Changing a minibinder against a bacterial CinA family protein

Target, a bacterial CinA family protein: MQDLLPRAERISRLLKQRGDTIVVAESSTGGLVSAALLAMPGASAYFLGGAIVYTQTARKVLIDLADISALGLLAATEPYARLLAQTARERFASTWALAESGATGPMGNRYGDAPGHCCLAVTGPVERALTLETGDRDRVANMRVFSAAALDLLAQALSS

Starting binder: MESDEEQLRRILEEAVESGDFELKDLDDDAHYEDFAEYAEERGVPVGKGYNILFDKVFEELKNQ

Predicted structure:
Amino acid sequence: MQDLLPRAERISRLLKQRGDTIVVAESSTGGLVSAALLAMPGASAYFLGGAIVYTQTARKVLIDLADISALGLLAATEPYARLLAQTARERFASTWALAESGATGPMGNRYGDAPGHCCLAVTGPVERALTLETGDRDRVANMRVFSAAALDLLAQALSS
Amino acid sequence: MESDEEQLRRILEEAVESGDFELKDLDDDAHYEDFAEYAEERGVPVGKGYNILFDKVFEELKNQ
């Protein structure tokens, strides 16, 4: 958590200066990205909300993405992370959205990705995506690394 | 000696019979990953290629 706060502070200043809003859609990070952005005083100026889209139930109930396999998509891919971000952005009518989908561990996912695999997407005035591999099976360590990488990708998009 | 496929089938059948897992839930990525941990604890090799082996066994059991 502590490593996320300096990142969130920088992002909060950038979003406030721009007058922009953001929504976050997380999967394996479990809400750490949203918590970091919310932890900044005055977060209501930019933070519209967050969703933890971890199970198929959550995906349907929270974001209304019923069957991604029917769309030809797999979880924990850049195309899926982009769709998740785009869908959240549309539903919230936010300026930005940030999405995460990955495999924190200790097991790999059904699609052959190893633990420590993460796909990230930023949508808004600037579009960015990133895939990273930590090589680590430690679930909680990966949640932290994925969250830091998500905030870094957002900061890059905000600064471009 | 029991093949990896035979071992996985036995363990998946046992998990469903005991109520530890429900077959209908294992299409969900979260439940798949939980079962992979359950299987590893019981001696199933869950490294490279496990996902393909799981999908084969899972589809066979769904069609019984």

All structures and effects on binding described here are computed predictions, not laboratory measurements.

1. What does p.Glu33Met do in the binder's second helix? Result: It is computed to be favorable, and this candidate becomes the template, the design that later changes build on. Glu33 rests against target Asn109, while Met33 also reaches Gly108, so a flexible, uncharged side chain may suit this target loop better. Binder Glu37 now meets target Met107. Binder Asp29 gains contact with target Asn109 and trades its hydrogen bond to Tyr111 for one to the Arg110 backbone.

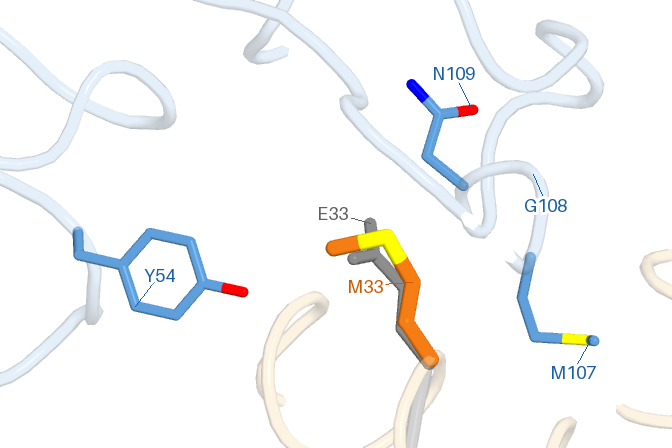
Close-up of p.Glu33Met near target Gly108 and Asn109, with the old side chain gray, the new one orange and target residues blue. The close-ups each come from a single predicted structure, whose polar contacts are dashed; the text goes by what most predictions agree on, which may be fewer bonds.

2. How do p.Met33Trp, p.Glu40Leu, p.Asn51Thr and p.Phe58Pro fare together? Result: They are computed to be strongly unfavorable, with no reliable placement of the binder. In the template, Glu40 forms a salt bridge with target Arg137, while binder Asn51 and Phe58 lie against target Arg110. Leucine cannot keep that bridge and proline may disrupt the third helix, but neither effect is isolated.

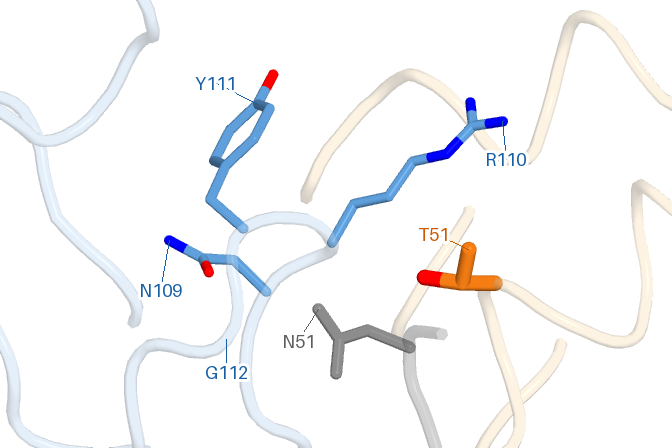
The p.Asn51Thr change near target Arg110 and Tyr111, with the candidate overlaid on the template's pose.

3. What follows from p.Asp28Gln, p.Ala36Val, p.Glu40Ile and p.Phe58Tyr? Result: The set is computed to be very unfavorable, and its binding geometry is uncertain. The template's Asp28 sits in a loop against target Thr55 and Gln56, hydrogen bonding to the latter's backbone. A longer glutamine may miss that bond, while isoleucine cannot pair with target Arg137.

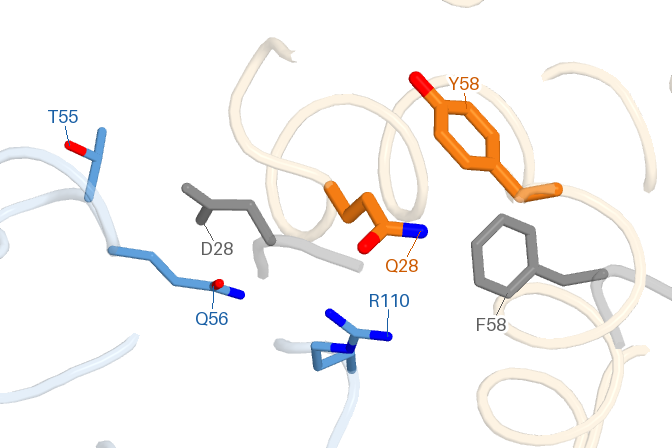
The p.Asp28Gln and p.Phe58Tyr changes with target Thr55, Gln56 and Arg110.

4. What about p.Glu37Tyr, p.Glu41Lys and p.Val44Ala? Result: This candidate is computed to be favorable and becomes the template. In the binder's second helix, Glu37 touches only target Met107, whereas Tyr37 covers Pro106 too, and binder Glu40 also gains contact with Met107. An aromatic ring plausibly suits this nonpolar patch. Binder positions 41 and 44 make no lasting target contact before or after, though they may contribute indirectly.

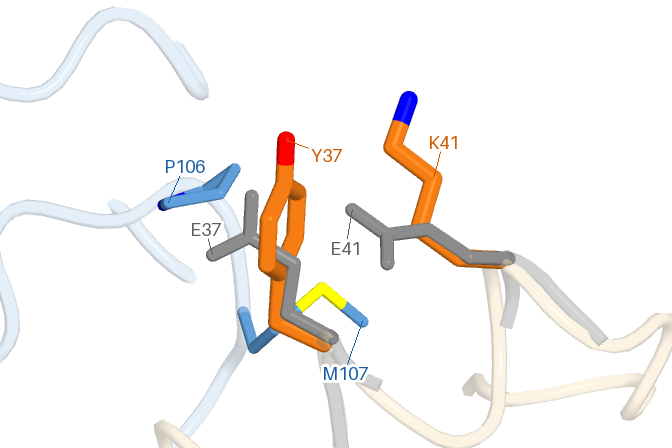
The p.Glu37Tyr and p.Glu41Lys changes with target Pro106 and Met107.

5. How does the template respond to p.Asp4Asn, p.Tyr37Glu, p.Val46Thr and p.Glu59Lys? Result: The combination is computed to be unfavorable. Binder Glu37 keeps target Pro106 but loses Met107, which binder position 46 still touches. Binder Asp27 loses its salt bridge to target Arg110, and binder positions 4 and 59 stay off the interface. Reduced nonpolar coverage and the missing bridge could both matter.

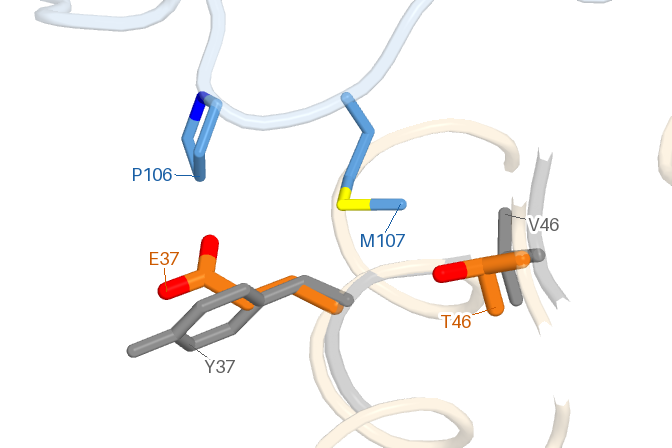
The p.Tyr37Glu and p.Val46Thr changes beside target Pro106 and Met107.

6. What does p.Asp28Thr do alone? Result: It is computed to be strongly unfavorable. Threonine only grazes target Gln56 and Arg110, giving up aspartate's contact with Thr55 and its hydrogen bond to the Gln56 backbone. The binder's Asp27 backbone also lets go of target Gln56, and binder Phe58 leaves target Arg110. This suggests that the short carboxylate anchors the surrounding loop.

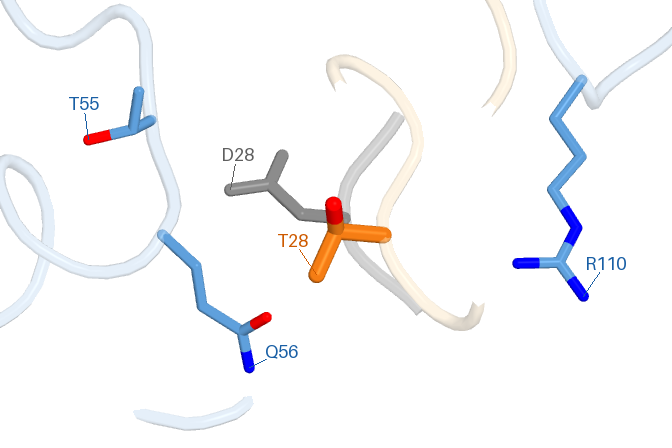
The p.Asp28Thr change with target Thr55, Gln56 and Arg110.

7. What happens with p.Asp28Ile, p.Phe54Ile, p.Asp55Ala and p.Phe58Tyr? Result: The candidate is computed to be highly unfavorable and yields no trustworthy complex. In the template's third helix, Asp55 forms a salt bridge with target Arg110, which binder Phe58 leans on and Phe54 brushes. Removing the carboxylates at binder positions 28 and 55 probably costs both polar anchors.

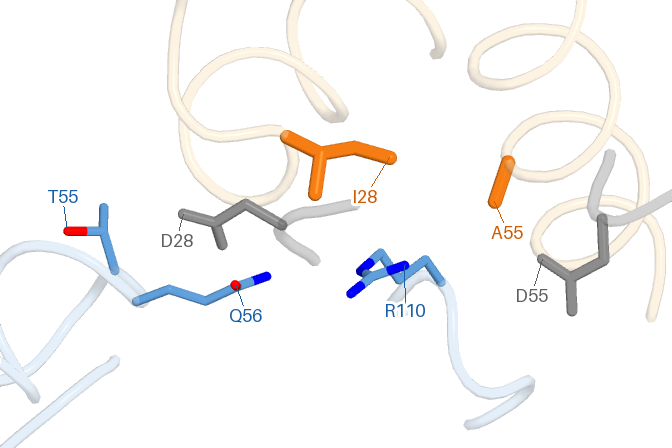
The p.Asp28Ile and p.Asp55Ala changes with target Thr55, Gln56 and Arg110.

8. How do p.Asp28Leu, p.Glu40Trp and p.Asp55Trp compare with the template? Result: They are computed to be unfavorable by a wide margin, leaving the binder's position unresolved. The original acidic side chains engage the target's Gln56 backbone, Arg137 and Arg110, respectively. Hydrophobic bulk seems a poor substitute for these polar pairings, although the individual costs are unknown.

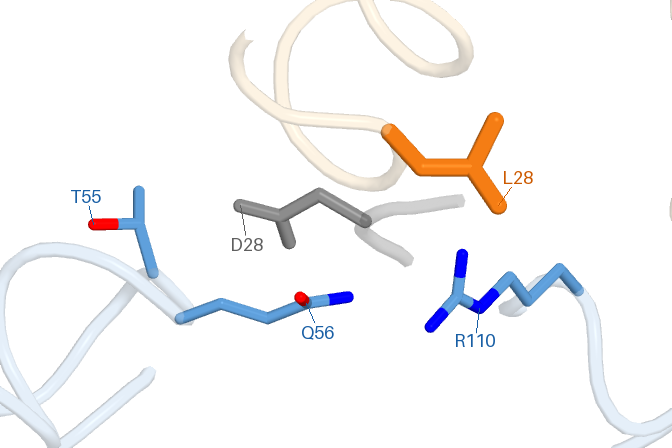
The p.Asp28Leu change near target Thr55, Gln56 and Arg110.

9. What comes of p.Asp25Glu, p.Ala36Gln, p.Tyr37Glu and p.Tyr50Phe? Result: Together they are computed to be unfavorable. Binder Gln36 keeps alanine's contact with target Met107 and adds a hydrogen bond to the Gly108 backbone, but binder Glu37 loses target Pro106. The salt bridges from binder Asp27 and Glu40 also disappear, and these losses may outweigh the new bond. Binder positions 25 and 50 hold no persistent target contact.

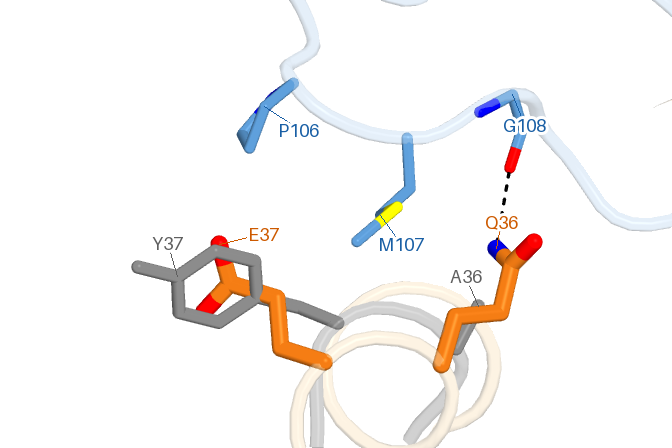
The p.Tyr37Glu and p.Ala36Gln changes with target Pro106, Met107 and Gly108.

10. What is the effect of p.Val46Thr by itself? Result: This loop change is computed to be very unfavorable. Both side chains touch target Met107, so the local contact does not explain the drop. Elsewhere, binder Ala30 and Met33 gain contacts with target Thr55 and Ala103, respectively, but the binder's Asp27 backbone loses its hydrogen bond to target Gln56. Binder Asp29 leaves target Asn109 and switches its hydrogen bond back to Tyr111.

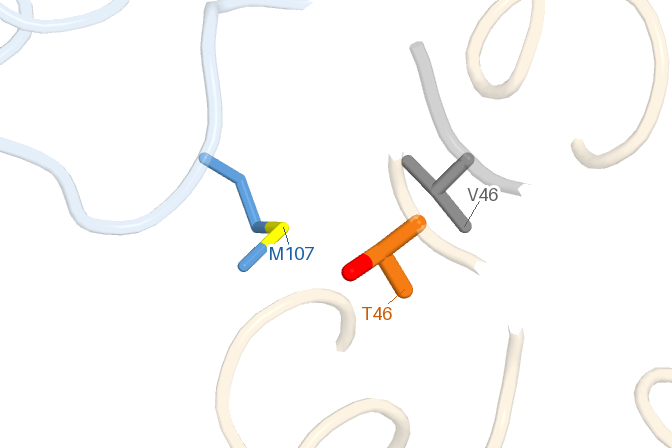
The p.Val46Thr change beside target Met107.

11. What do p.Asp29Ile, p.Met33Ile, p.Tyr37Asn and p.Glu40Asn do along the second helix? Result: They are computed to be strongly unfavorable, with no dependable binding arrangement. The template's side chains here follow the target loop from Pro106 to Tyr111 and reach Arg137. Losing the ring and both charges plausibly spoils that match.

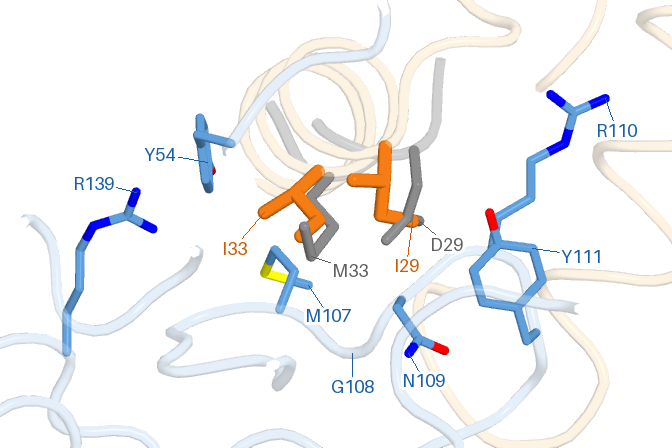
The p.Asp29Ile and p.Met33Ile changes near target Gly108, Asn109 and Tyr111, with the candidate overlaid on the template's pose.

12. How does a candidate with p.Asp27Pro, p.Asp28His, p.Tyr37Trp and p.Phe58Ala fare? Result: It is computed to be highly unfavorable and cannot be placed with certainty. The template's Asp27 uses its backbone to hydrogen bond with target Gln56 and Arg110, and its charge to pair with Arg110. Proline removes the charge and the backbone NH, possibly distorting the loop. Tryptophan's own effect cannot be separated out.

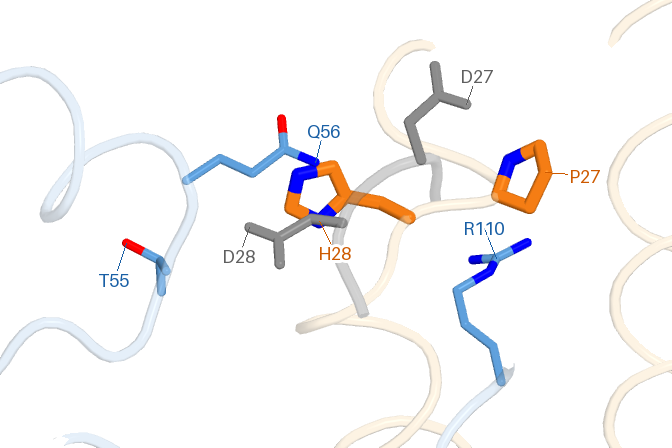
The p.Asp28His and p.Asp27Pro changes with target Thr55, Gln56 and Arg110.

13. What about p.Asp28His, p.Asp29His and p.Phe58Asp? Result: These are computed to be very unfavorable, and the new contacts cannot be read reliably. The template's aspartates hydrogen bond to the backbones of target Gln56 and Arg110, which bulkier histidines may not manage. Binder Asp58 offers target Arg110 an opposite charge but removes the ring that lay against it.

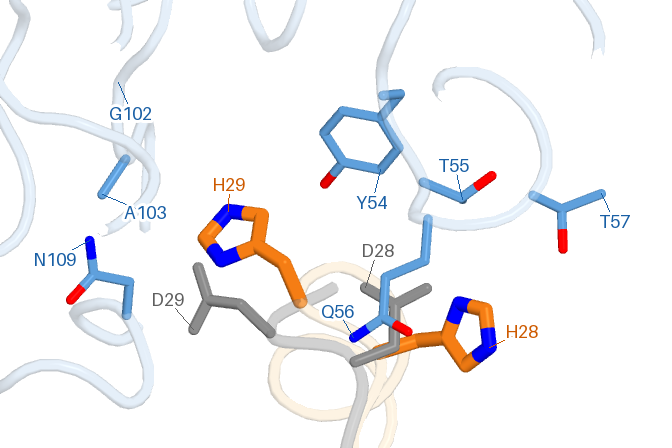
The p.Asp29His and p.Asp28His changes near target Tyr54, Thr55, Gln56 and Asn109.

14. What follows from p.Asp4Asn, p.His31Phe, p.Val46Thr and p.Leu61Ile? Result: The set is computed to be favorable and becomes the template. Binder Phe31, in the second helix, lightly brushes target Thr55, where histidine had no lasting contact. Binder Thr46 stays on target Met107, and binder positions 4 and 61 remain off the interface. Binder Asp29 shifts as in candidate 10, while the Asp27 backbone releases target Arg110 but keeps Gln56. Since p.Val46Thr alone is costly, its companions appear to compensate, though the contacts do not establish how.

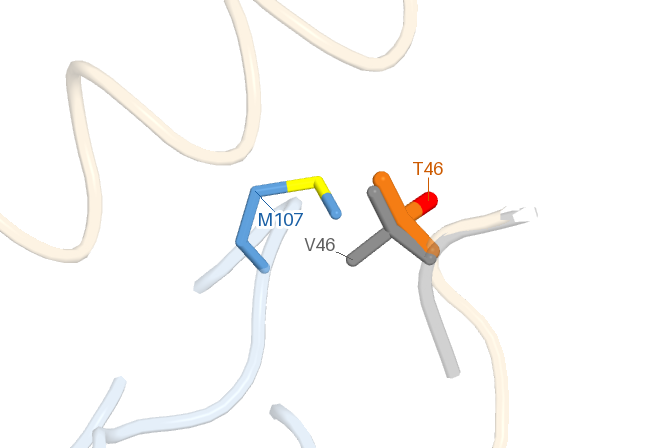
The p.Val46Thr change next to target Met107.

15. How do p.Asp27Gln, p.Ala30Phe and p.Asp55Trp play out? Result: They are computed to be strongly unfavorable, giving no credible docked structure. The template's Asp27 and Asp55 both form salt bridges with target Arg110, which neutral replacements cannot do. Phenylalanine may also be too large where binder Ala30 fits against target Tyr54.

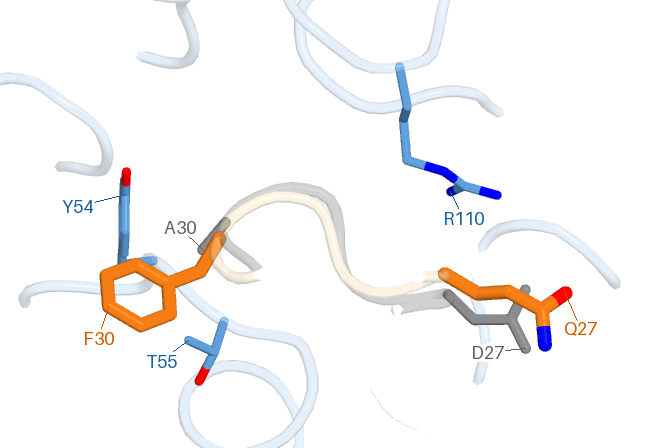
The p.Ala30Phe and p.Asp27Gln changes with target Tyr54, Thr55 and Arg110.

16. What does p.Glu40Phe do on its own? Result: It is computed to be unfavorable. Phenylalanine preserves the contact with target Met107 but loses the salt bridge to target Arg137. With no other contacts changing, the negative charge appears to be worth more here than added nonpolar surface.

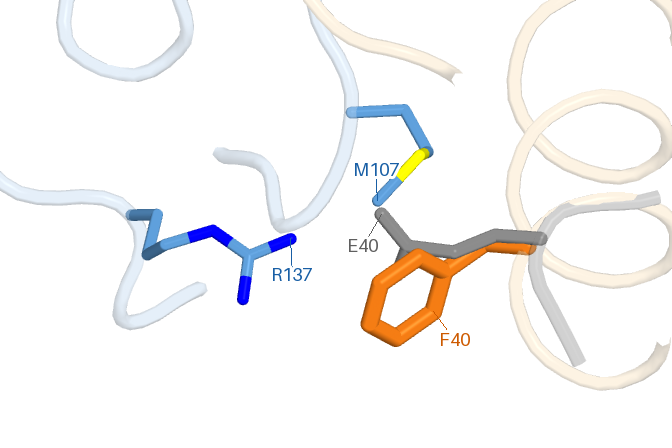
The p.Glu40Phe change with target Met107 and Arg137.

The best design overall is candidate 14, computed to be much more favorable than the start. It carries p.Asp4Asn, p.His31Phe, p.Glu33Met, p.Glu37Tyr, p.Glu41Lys, p.Val44Ala, p.Val46Thr and p.Leu61Ile.

Final binder: MESNEEQLRRILEEAVESGDFELKDLDDDAFYMDFAYYAEKRGAPTGKGYNILFDKVFEEIKNQ

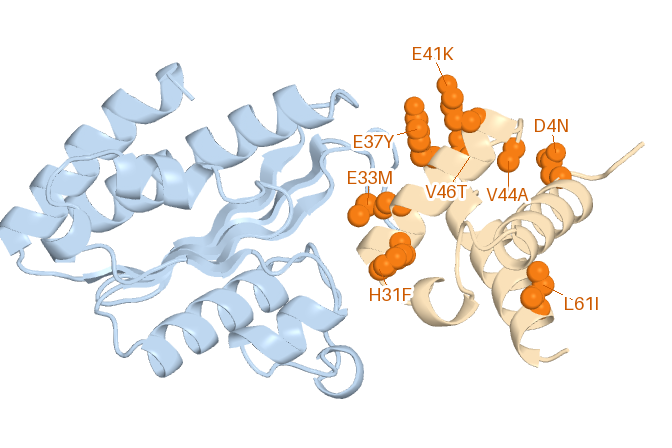
The whole final complex, with the target pale blue, the binder pale orange and side chains that differ from the start as orange spheres.

What does this target want from a binder? The predictions favor a binder that covers the target's Pro106 to Tyr111 loop and anchors beside Thr55 and Gln56. Single changes support binder Asp28 for the target's Gln56 backbone, Met33 for Gly108 and Asn109, and Glu40 for Arg137. Grouped changes suggest, less firmly, an aromatic binder Tyr37 over target Pro106 and Met107, a small Ala30 against target Tyr54, and acidic Asp27 and Asp55, with Asn51 and Phe58, around target Arg110.

The predictions disfavor replacing binder Asp28, exchanging interface carboxylates for hydrophobic bulk and, probably, returning position 37 to glutamate. Threonine at binder position 46 depends on context and is favored only alongside the other changes of candidate 14.